# Antibody Fv variants against a RelE/ParE family toxin

The target is a type II toxin-antitoxin system RelE/ParE family toxin from Pseudomonadota.

Target sequence: MELKWTSKALSDLARLYDFLVLASKPAAARTVQSLTQAPVILLTHPRMGEQLFQFEPREVRRIFTGEYEIRYELTGQTIYVLRLWYTRENR

Starting Fv, with heavy (HC) and light (LC) chains each numbered sequentially: VH: EVQLVESGGGLVKPGGSLRLSCAASGFTFSKYWMHWVRQTPEKRLEWVATISSGGALIYFPDSVKGRFTISRDNAKNSLYLQMNSLRAEDTAVYYCAREDLLDVYGDEYVMAVWGQGTTVTVSS VL: DIVMTQTPLSLSVTPGQPASISCKSSQRLEDLEGNTYLNWYLQKPGQSPQLLIYYVSNRFSGVPDRFSGSGSGTDFTLKISRVEAEDVGVYYCMQNFLITRTFGGGTKVEIK

Backbone model:
């Protein structure tokens, strides 16, 4: 089982860093590091994420880490990190 | 006029080190992701390194990971590639490349601006 | 890594005749928004690579409309409707779907 990052997911990370660094450089760095590490659990639990059935026949799933959603695709023995976003909530 | 000018190539023995530079002009350097791409004597093109606009994100292929370091100085409009533990297979022309956003409404980023290259020869 | 396979290895073309270059990727190059991350470069003799086509079919600025790209899935084609002397060089496909960007082996285009 391999984990691979798409160029678009890395662009998402860069966008998040640029936004967060305006408030706190140490917090931005910690958040980017956390998001980079979060998909590693998928190497042992590839289907733990909620499946997004609108993308069938592609097996696209999502996991959450803190306030962030990570979307990934499972293909054979490879997990592709496709996108990351800040999740917005009304309370 | 947008320009990228590489320098620092030369002849080096296996196991040696070399530092390449890329001088950028004619655009706001700090807004762009930058890459190094090399072309082998067999004319194969190989991506070698990527650095994000702010320098926070850095990526390498396995073939050079741990031996090469990429950095940038946005105040000096300069991109660098530090190459250590050089091997014969690192012999190539090294290009720096700027990644452009080509669609305002999409995320269509492509290496669109290339320098003229600098030649690195690793030989006994 | 994504392997990019180009055919033919070389083409010898009479001026004014069409040319077609194939590129196959070892996996699909599509994101969730419908973008396909396949690009074409031309390296003219003595020059650095120059972008021709990005994301399958979009001509880069200044590229003549005799160049067109097409394809889907893992199969992609660059067409030159009428080859001119200035089109001589090596053509490369490239994927940037993954951060680990990879290039095809190149197709040399020559004039007869």
């Amino acid at each position: 089982m391999e984990l691979k990052w798409t160029s678009k997911a890395l662009s998402d990370l860069a966008r998040l860093y640029d936004f967060l660094v305006l408030a706190s450089k140490p917090a931005a760095a910690r958040t980017v590091q956390s998001l980079t590490q979060a998909p590693v659990i998928l190497l042992t639990h590839p289907r733990m994420g909620e499946q997004l059935f609108q993308f069938e026949p592609r097996e696209v799933r999502r996991i959450f880490t803190g306030e962030y959603e990570i979307r990934y695709e499972l293909t054979g023995q490879t997990i592709y990190v496709l996108r990351l976003w800040y999740t917005r909530e009304n309370r | 006029e947008v320009q990228l000018v590489e320098s620092g190539g030369g002849l080096v023995k296996p196991g040696g080190s070399l530092r390449l530079s890329c001088a950028a002009s004619g655009f706001t350097f700090s807004k762009y992701w930058m890459h190094w791409v090399r072309q082998t004597p067999e004319k194969r093109l190989e991506w070698v390194a990527t650095i994000s606009s702010g320098g926070a994100l850095i990526y390498f292929p396995d073939s050079v990971k741990g031996r090469f370091t990429i950095s940038r100085d946005n105040a000096k409009n300069s991109l660098y590639l530090q190459m250590n533990s050089l091997r014969a297979e690192d012999t190539a022309v090294y290009y720096c490349a700027r990644e452009d956003l080509l669609d305002v409404y999409g995320d269509e980023y492509v290496m669109a601006v290339w320098g003229q290259g600098t030649t690195v020869t690793v030989s006994s | 890594d994504i392997v990019m396979t180009q055919t033919p290895l070389s083409l010898s073309v009479t001026p004014g005749q069409p040319a077609s270059i194939s590129c196959k990727s070892s996996q699909r190059l599509e994101d969730l928004e419908g973008n396909t991350y396949l690009n074409w470069y031309l390296q003219k003799p003595g020059q650095s690579p120059q972008l021709l086509i990005y994301y399958v079919s979009n001509r880069f600025s200044g590229v003549p409309d005799r160049f067109s790209g097409s394809g889907s899935g893992t199969d992609f084609t660059l067409k030159i409707s009428r080859v001119e002397a200035e089109d001589v060089g090596v053509y490369y496909c490239m994927q940037n779907f993954l951060i680990t960007r990879t290039f095809g082996g190149g197709t040399k285009v020559e004039i007869k």

All structures and outcomes here are computed predictions, not measurements.

## LC Q27V, D31E and N96L

In the starting design, LC Gln27 hydrogen-bonds to target Tyr80, LC Asp31 forms a salt bridge with target Lys8, and LC Asn96 makes a backbone hydrogen bond to target Ser7. The variant is predicted to bind less avidly than the start. No reliable pose emerges, and no single edit can be blamed.

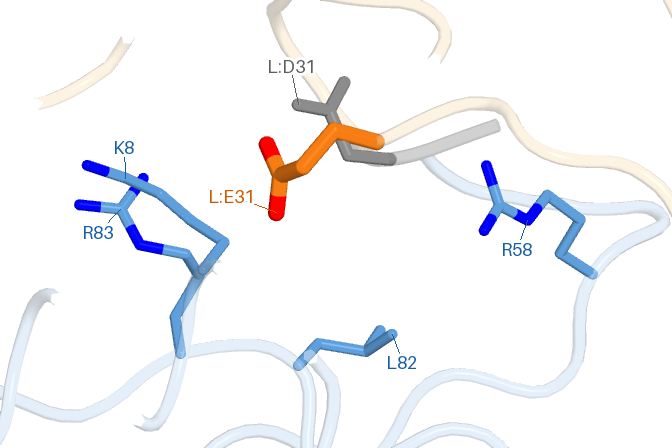
LC D31E (old side chain gray, new orange) with target Lys8, Arg58 and Arg83 (blue). Here and below, any dashes link polar atoms that lie close in one sampled model; the discussion ignores those that don't recur across predictions.

## LC R101L

LC Arg101 only grazes target Ser7. Relative to the start, predicted binding deteriorates. The Fv cannot be placed with confidence, which so small a contact does not explain.

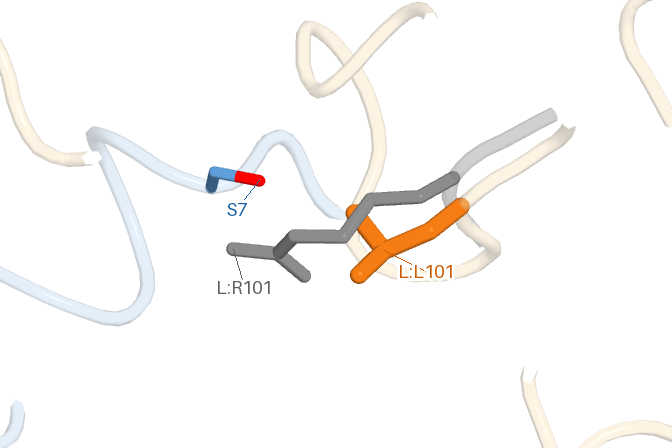
LC R101L with target Ser7.

## HC D107P, LC N96D and LC F97I

HC Asp107 pairs with target Lys8, LC Asn96 and Phe97 make backbone hydrogen bonds to target Ser7, and LC Phe97 rests against target Thr6. The predicted effect is strongly detrimental. The pose is uncertain; lost charge pairing and lost aromatic packing are both possible causes.

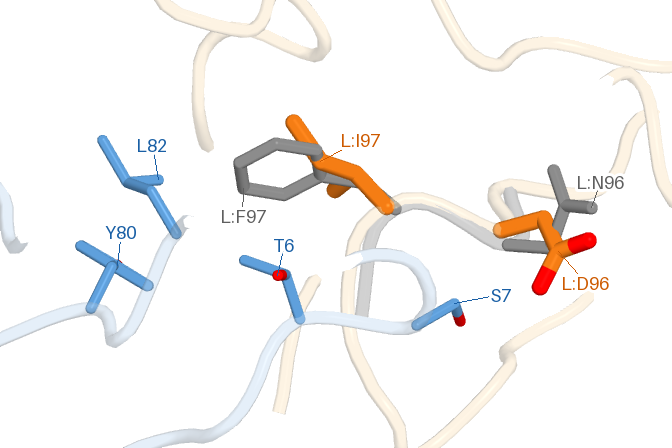
LC F97I and N96D with target Thr6, Ser7 and Tyr80.

## LC E30L

LC Glu30 makes a backbone hydrogen bond to target Arg58. The variant is predicted to bind more avidly than the start and becomes the best design so far. That bond persists, LC Leu32 gains contact with target Arg71, and LC Arg28 stops packing against target Arg58. The loop may settle better with leucine.

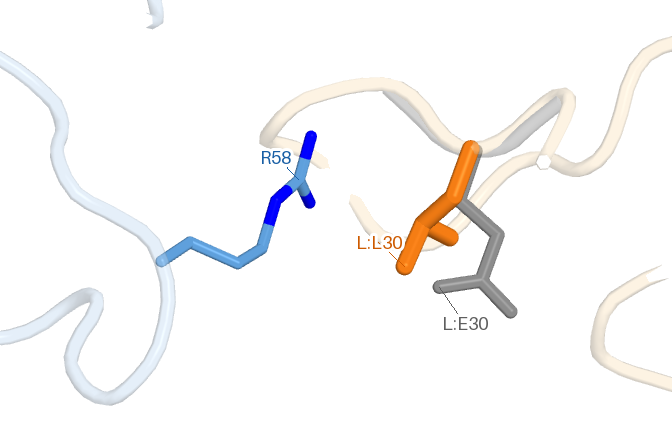
LC E30L with target Arg58.

## LC Q27Y, L32M and L98E

LC Gln27 hydrogen-bonds to target Tyr80, LC Leu32 nestles among target Phe55, Val60, Arg71 and Leu82, and LC Leu98 contacts target Thr6 and Tyr80. Against the best design so far, predicted binding deteriorates sharply. No dependable pose results. Replacing the leucines may disrupt nonpolar packing, though no edit is isolated.

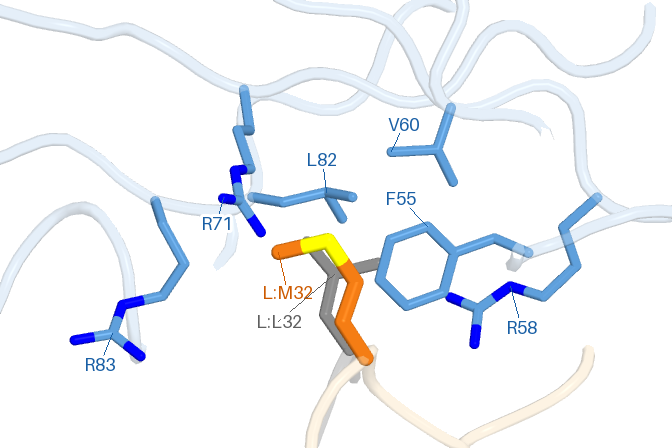
LC L32M with target Phe55, Val60, Arg71 and Leu82.

## HC W33E, HC L57S and LC E33N

HC Trp33 covers target Leu10 and Ala14, HC Leu57 also meets that alanine, and LC Glu33 bridges target Lys8 and Arg83. The computed effect is strongly unfavorable. The binding mode is unresolved, perhaps because hydrophobic contact and charge pairing are removed together.

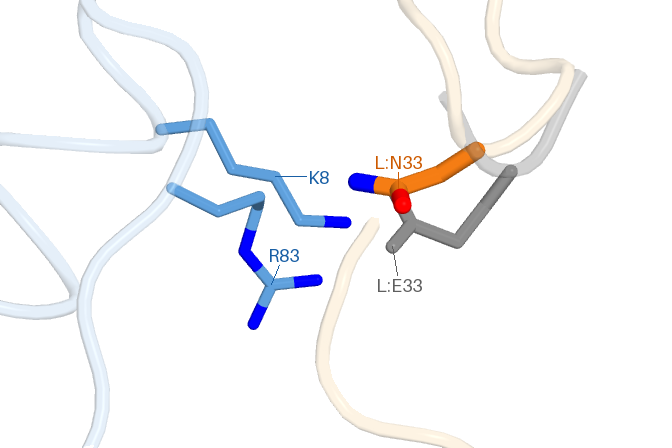
LC E33N with target Lys8 and Arg83.

## HC G54S

HC Gly54 has no consistent target contact. The variant is expected to bind more avidly than the best design so far and is carried forward. The serine brushes target Tyr17 and Asp18, possibly extending the interface along their helix.

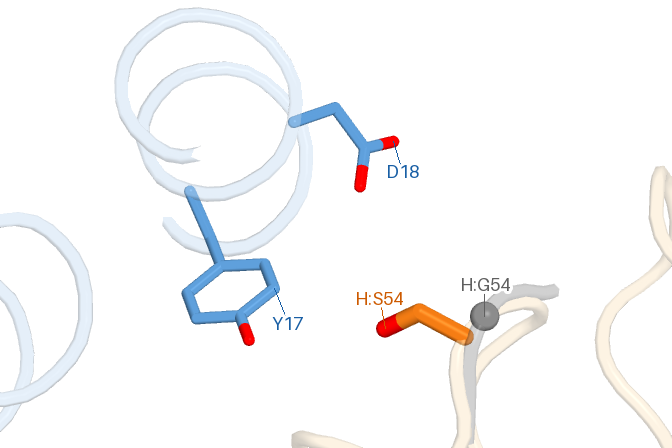
HC G54S with target Tyr17 and Asp18.

## HC D107P, LC L32I and LC E33N

HC Asp107 now only grazes target Lys8, LC Leu32 occupies the patch around target Phe55, and LC Glu33 pairs with target Lys8 and Arg83. Predicted binding falls far below that of the best design so far. The Fv docks differently: HC Pro107 meets target Arg83 and Trp85, LC Ile32 target Thr6 and Tyr80, and LC Asn33 target Leu82. The replaced residues may collectively anchor the original pose.

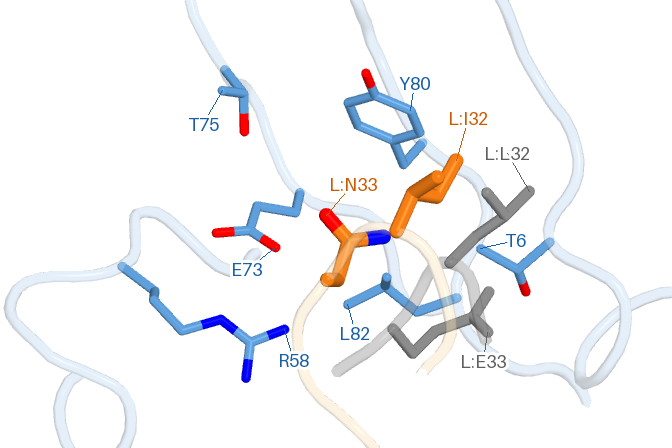
LC L32I and E33N with target Thr6, Tyr80 and Leu82.

## HC L57S, LC D31N and LC E33S

HC Leu57 lies against target Leu13 and Ala14, while LC Asp31 and Glu33 pair with target Lys8, the glutamate also reaching target Arg83. The modelled effect is strongly detrimental. These salt bridges vanish and HC Ser57 only skims target Ala14. New HC contacts with target Ser7, Lys8 and Ser11 apparently cannot compensate.

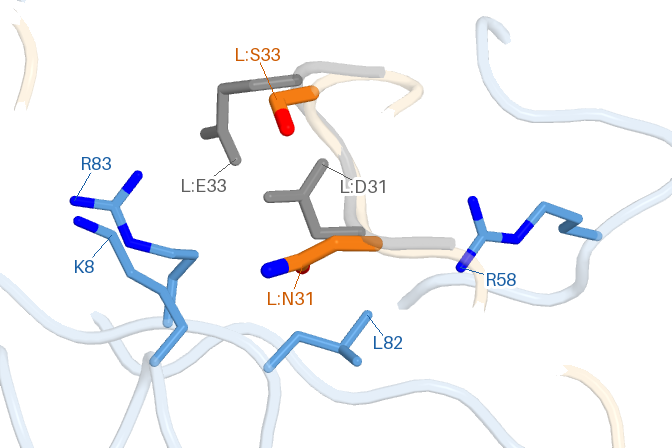
LC D31N and E33S with target Lys8, Arg58 and Arg83.

## LC N96D

LC Asn96 makes a backbone hydrogen bond to target Ser7. The variant is predicted to bind far less avidly than the best design so far. The bond survives and HC Trp33 and Tyr109 gain contacts, so the contacts do not explain the loss. Aspartate resembles asparagine in shape, suggesting that charge is responsible.

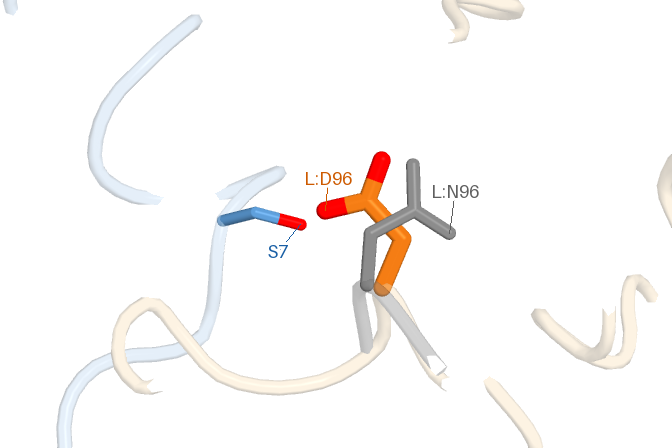
LC N96D with target Ser7.

## LC D31N, E33D and N35E

LC Asp31 and Glu33 form salt bridges with target Lys8, which LC Asn35 lightly touches; LC Glu33 also holds target Arg83. Relative to the best design so far, computed binding weakens. The bridges disappear, as does the backbone bond from LC position 31 to target Arg58, and LC Glu35 finds no partner. Acid placement seems to matter more than net charge.

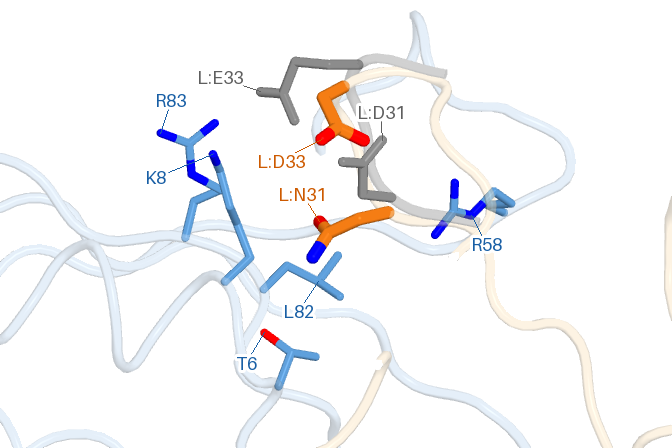
LC D31N and E33D with target Lys8, Arg58 and Arg83.

## HC S54F

HC Ser54 lightly contacts target Tyr17 and Asp18. The predicted effect is detrimental. Phenylalanine packs against both, but covering a charged aspartate with a nonpolar ring may cost more than the packing returns.

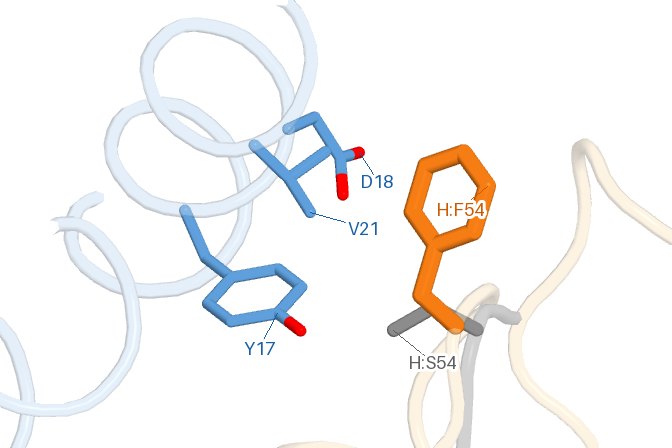
HC S54F with target Tyr17, Asp18 and Val21.

## LC F97L

LC Phe97 rests on target Thr6 and bonds backbone to backbone with target Ser7. The variant is expected to bind much less avidly than the best design so far. No trustworthy pose remains. The ring may help position the loop for backbone pairing, consistent with the earlier design containing isoleucine here.

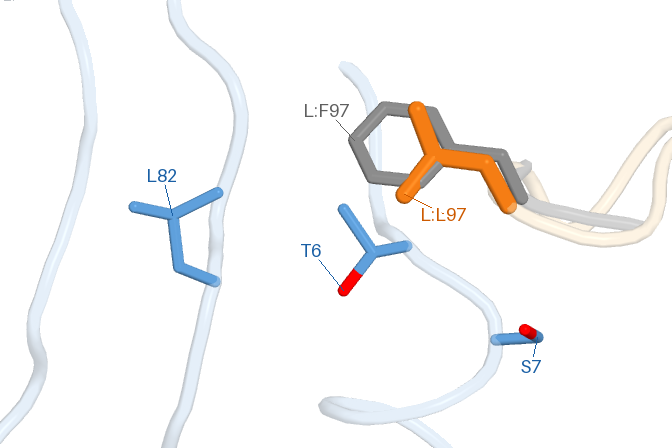
LC F97L with target Thr6, Ser7 and Leu82.

## LC N96E

LC Asn96 engages target Ser7 through a backbone hydrogen bond. Against the best design so far, predicted binding drops steeply. The bond again persists, and HC Tyr109 gains one to target Ser11. As with aspartate, the contacts offer no explanation, but negative charge appears poorly tolerated here.

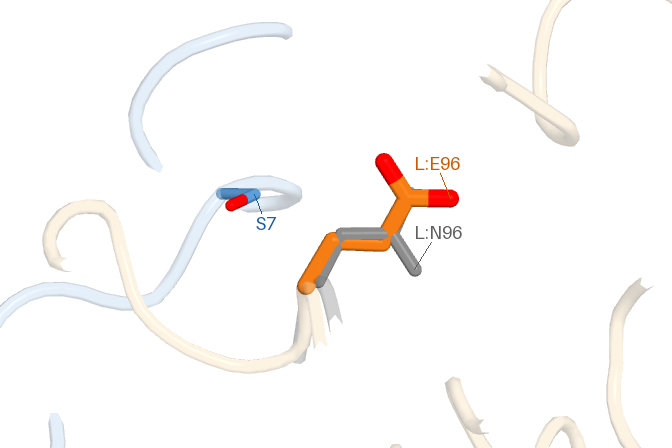
LC N96E with target Ser7.

## LC E33K

LC Glu33 pairs with target Lys8 and Arg83. The computed effect is strongly detrimental. The new lysine sits close to target Arg83, and LC Asp31 also loses its bridge to target Lys8. Repulsion probably replaces attraction at this basic patch.

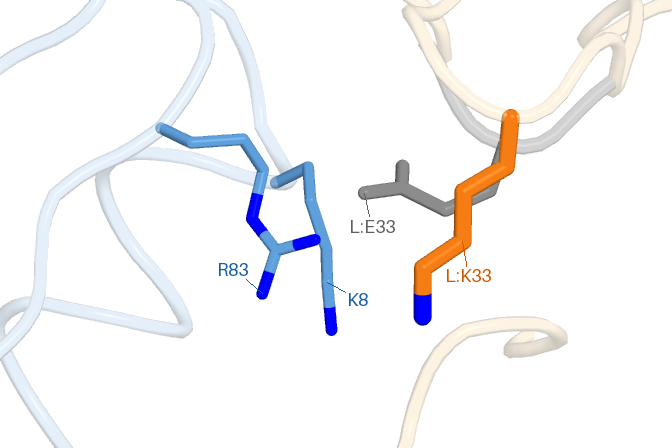
LC E33K with target Lys8 and Arg83.

## HC S52T

HC Ser52 makes no lasting target contact. The variant is predicted to bind more avidly than the best design so far and replaces it. Threonine just reaches target Ala14, and HC Trp33 gains contact with target Ser11. The extra methyl group may improve the fit against the helix.

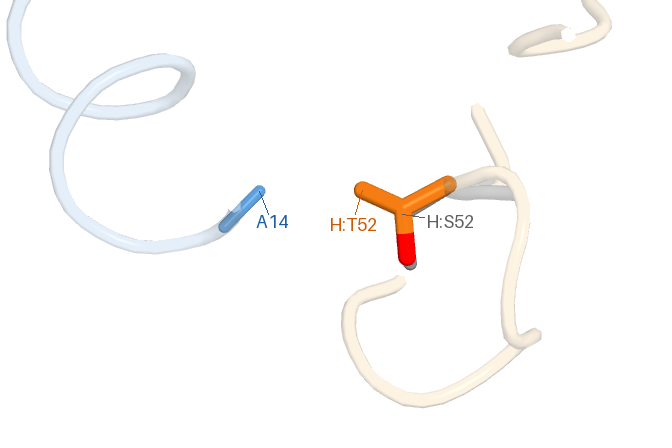
HC S52T with target Ala14.

## HC W33Q, D107E and A112D

HC Trp33 covers target Leu10, Ser11 and Ala14, HC Asp107 pairs with target Lys8, and HC Ala112 has no stable target contact. Relative to the best design so far, predicted binding improves, and all three edits are kept.

HC Glu107 lies along target Lys8 and bridges to target Arg83, despite approaching target Asp12. HC Gln33 only grazes target Leu10, HC Asp112 has no target partner, and HC Ser54 settles against target Tyr17. Glutamate's longer reach may help, but the contributions cannot be separated.

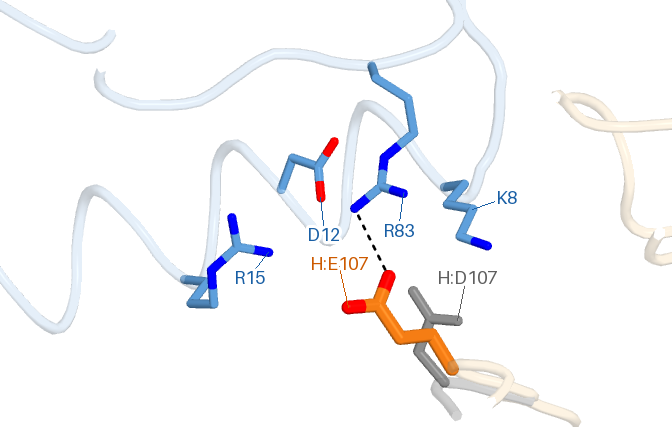
HC D107E with target Lys8, Asp12, Arg15 and Arg83.

## HC S54G, HC A56L and LC L30E

HC Ser54 and Ala56 lean on target Tyr17, while LC Leu30 meets target Arg58 through packing and a backbone bond. The predicted effect is about neutral, so the edits are not kept. HC Leu56 additionally reaches target Ala29, Val32 and Gln33, while HC Gly54 and LC Glu30 lose packing. These gains and losses, with other shifts elsewhere, may cancel.

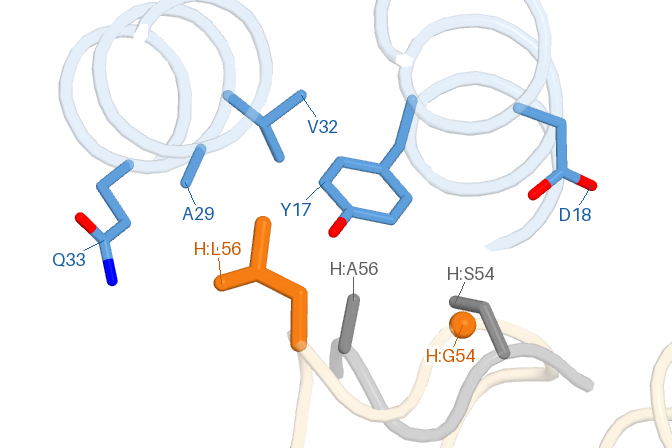
HC A56L and S54G with target Tyr17, Asp18, Ala29, Val32 and Gln33.

## The resulting Fv

LC E30L together with HC W33Q, S52T, G54S, D107E and A112D gives the best design overall, predicted to bind far better than the start, with a confidently modelled interface.

Sequence: VH: EVQLVESGGGLVKPGGSLRLSCAASGFTFSKYQMHWVRQTPEKRLEWVATITSSGALIYFPDSVKGRFTISRDNAKNSLYLQMNSLRAEDTAVYYCAREDLLDVYGEEYVMDVWGQGTTVTVSS VL: DIVMTQTPLSLSVTPGQPASISCKSSQRLLDLEGNTYLNWYLQKPGQSPQLLIYYVSNRFSGVPDRFSGSGSGTDFTLKISRVEAEDVGVYYCMQNFLITRTFGGGTKVEIK

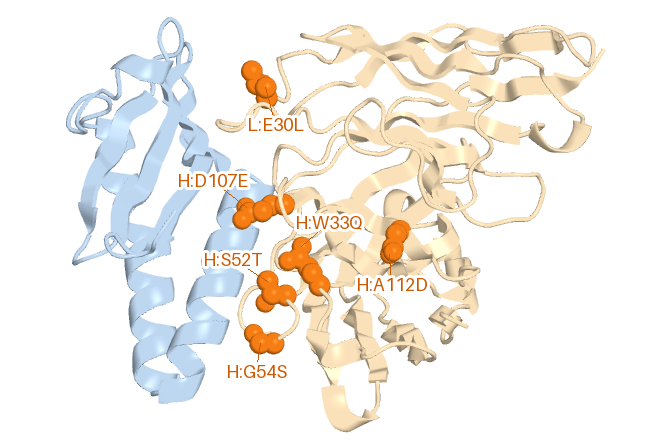
The whole complex, with the target pale blue, the Fv pale orange and side chains that differ from the start as orange spheres.

## What this target wants from a binder

The predictions favor well-placed acids around target Lys8 and Arg83: LC Asp31, LC Glu33 and HC Glu107. Nearby, LC Leu32 supplies a nonpolar side chain for target Phe55, Val60 and Leu82, and leucine is preferred to glutamate at LC position 30.

LC residues 96–99 hold target Trp5 to Ser7 through backbone bonds and packing, faring best with neutral LC Asn96 and aromatic LC Phe97. The target helix from Leu10 to Tyr17 suits hydrophobic HC Leu57 and Tyr59 alongside small HC Thr52 and Ser54.

The predictions disfavor lysine at LC position 33, acids at LC position 96, leucine at LC position 97 and phenylalanine at HC position 54.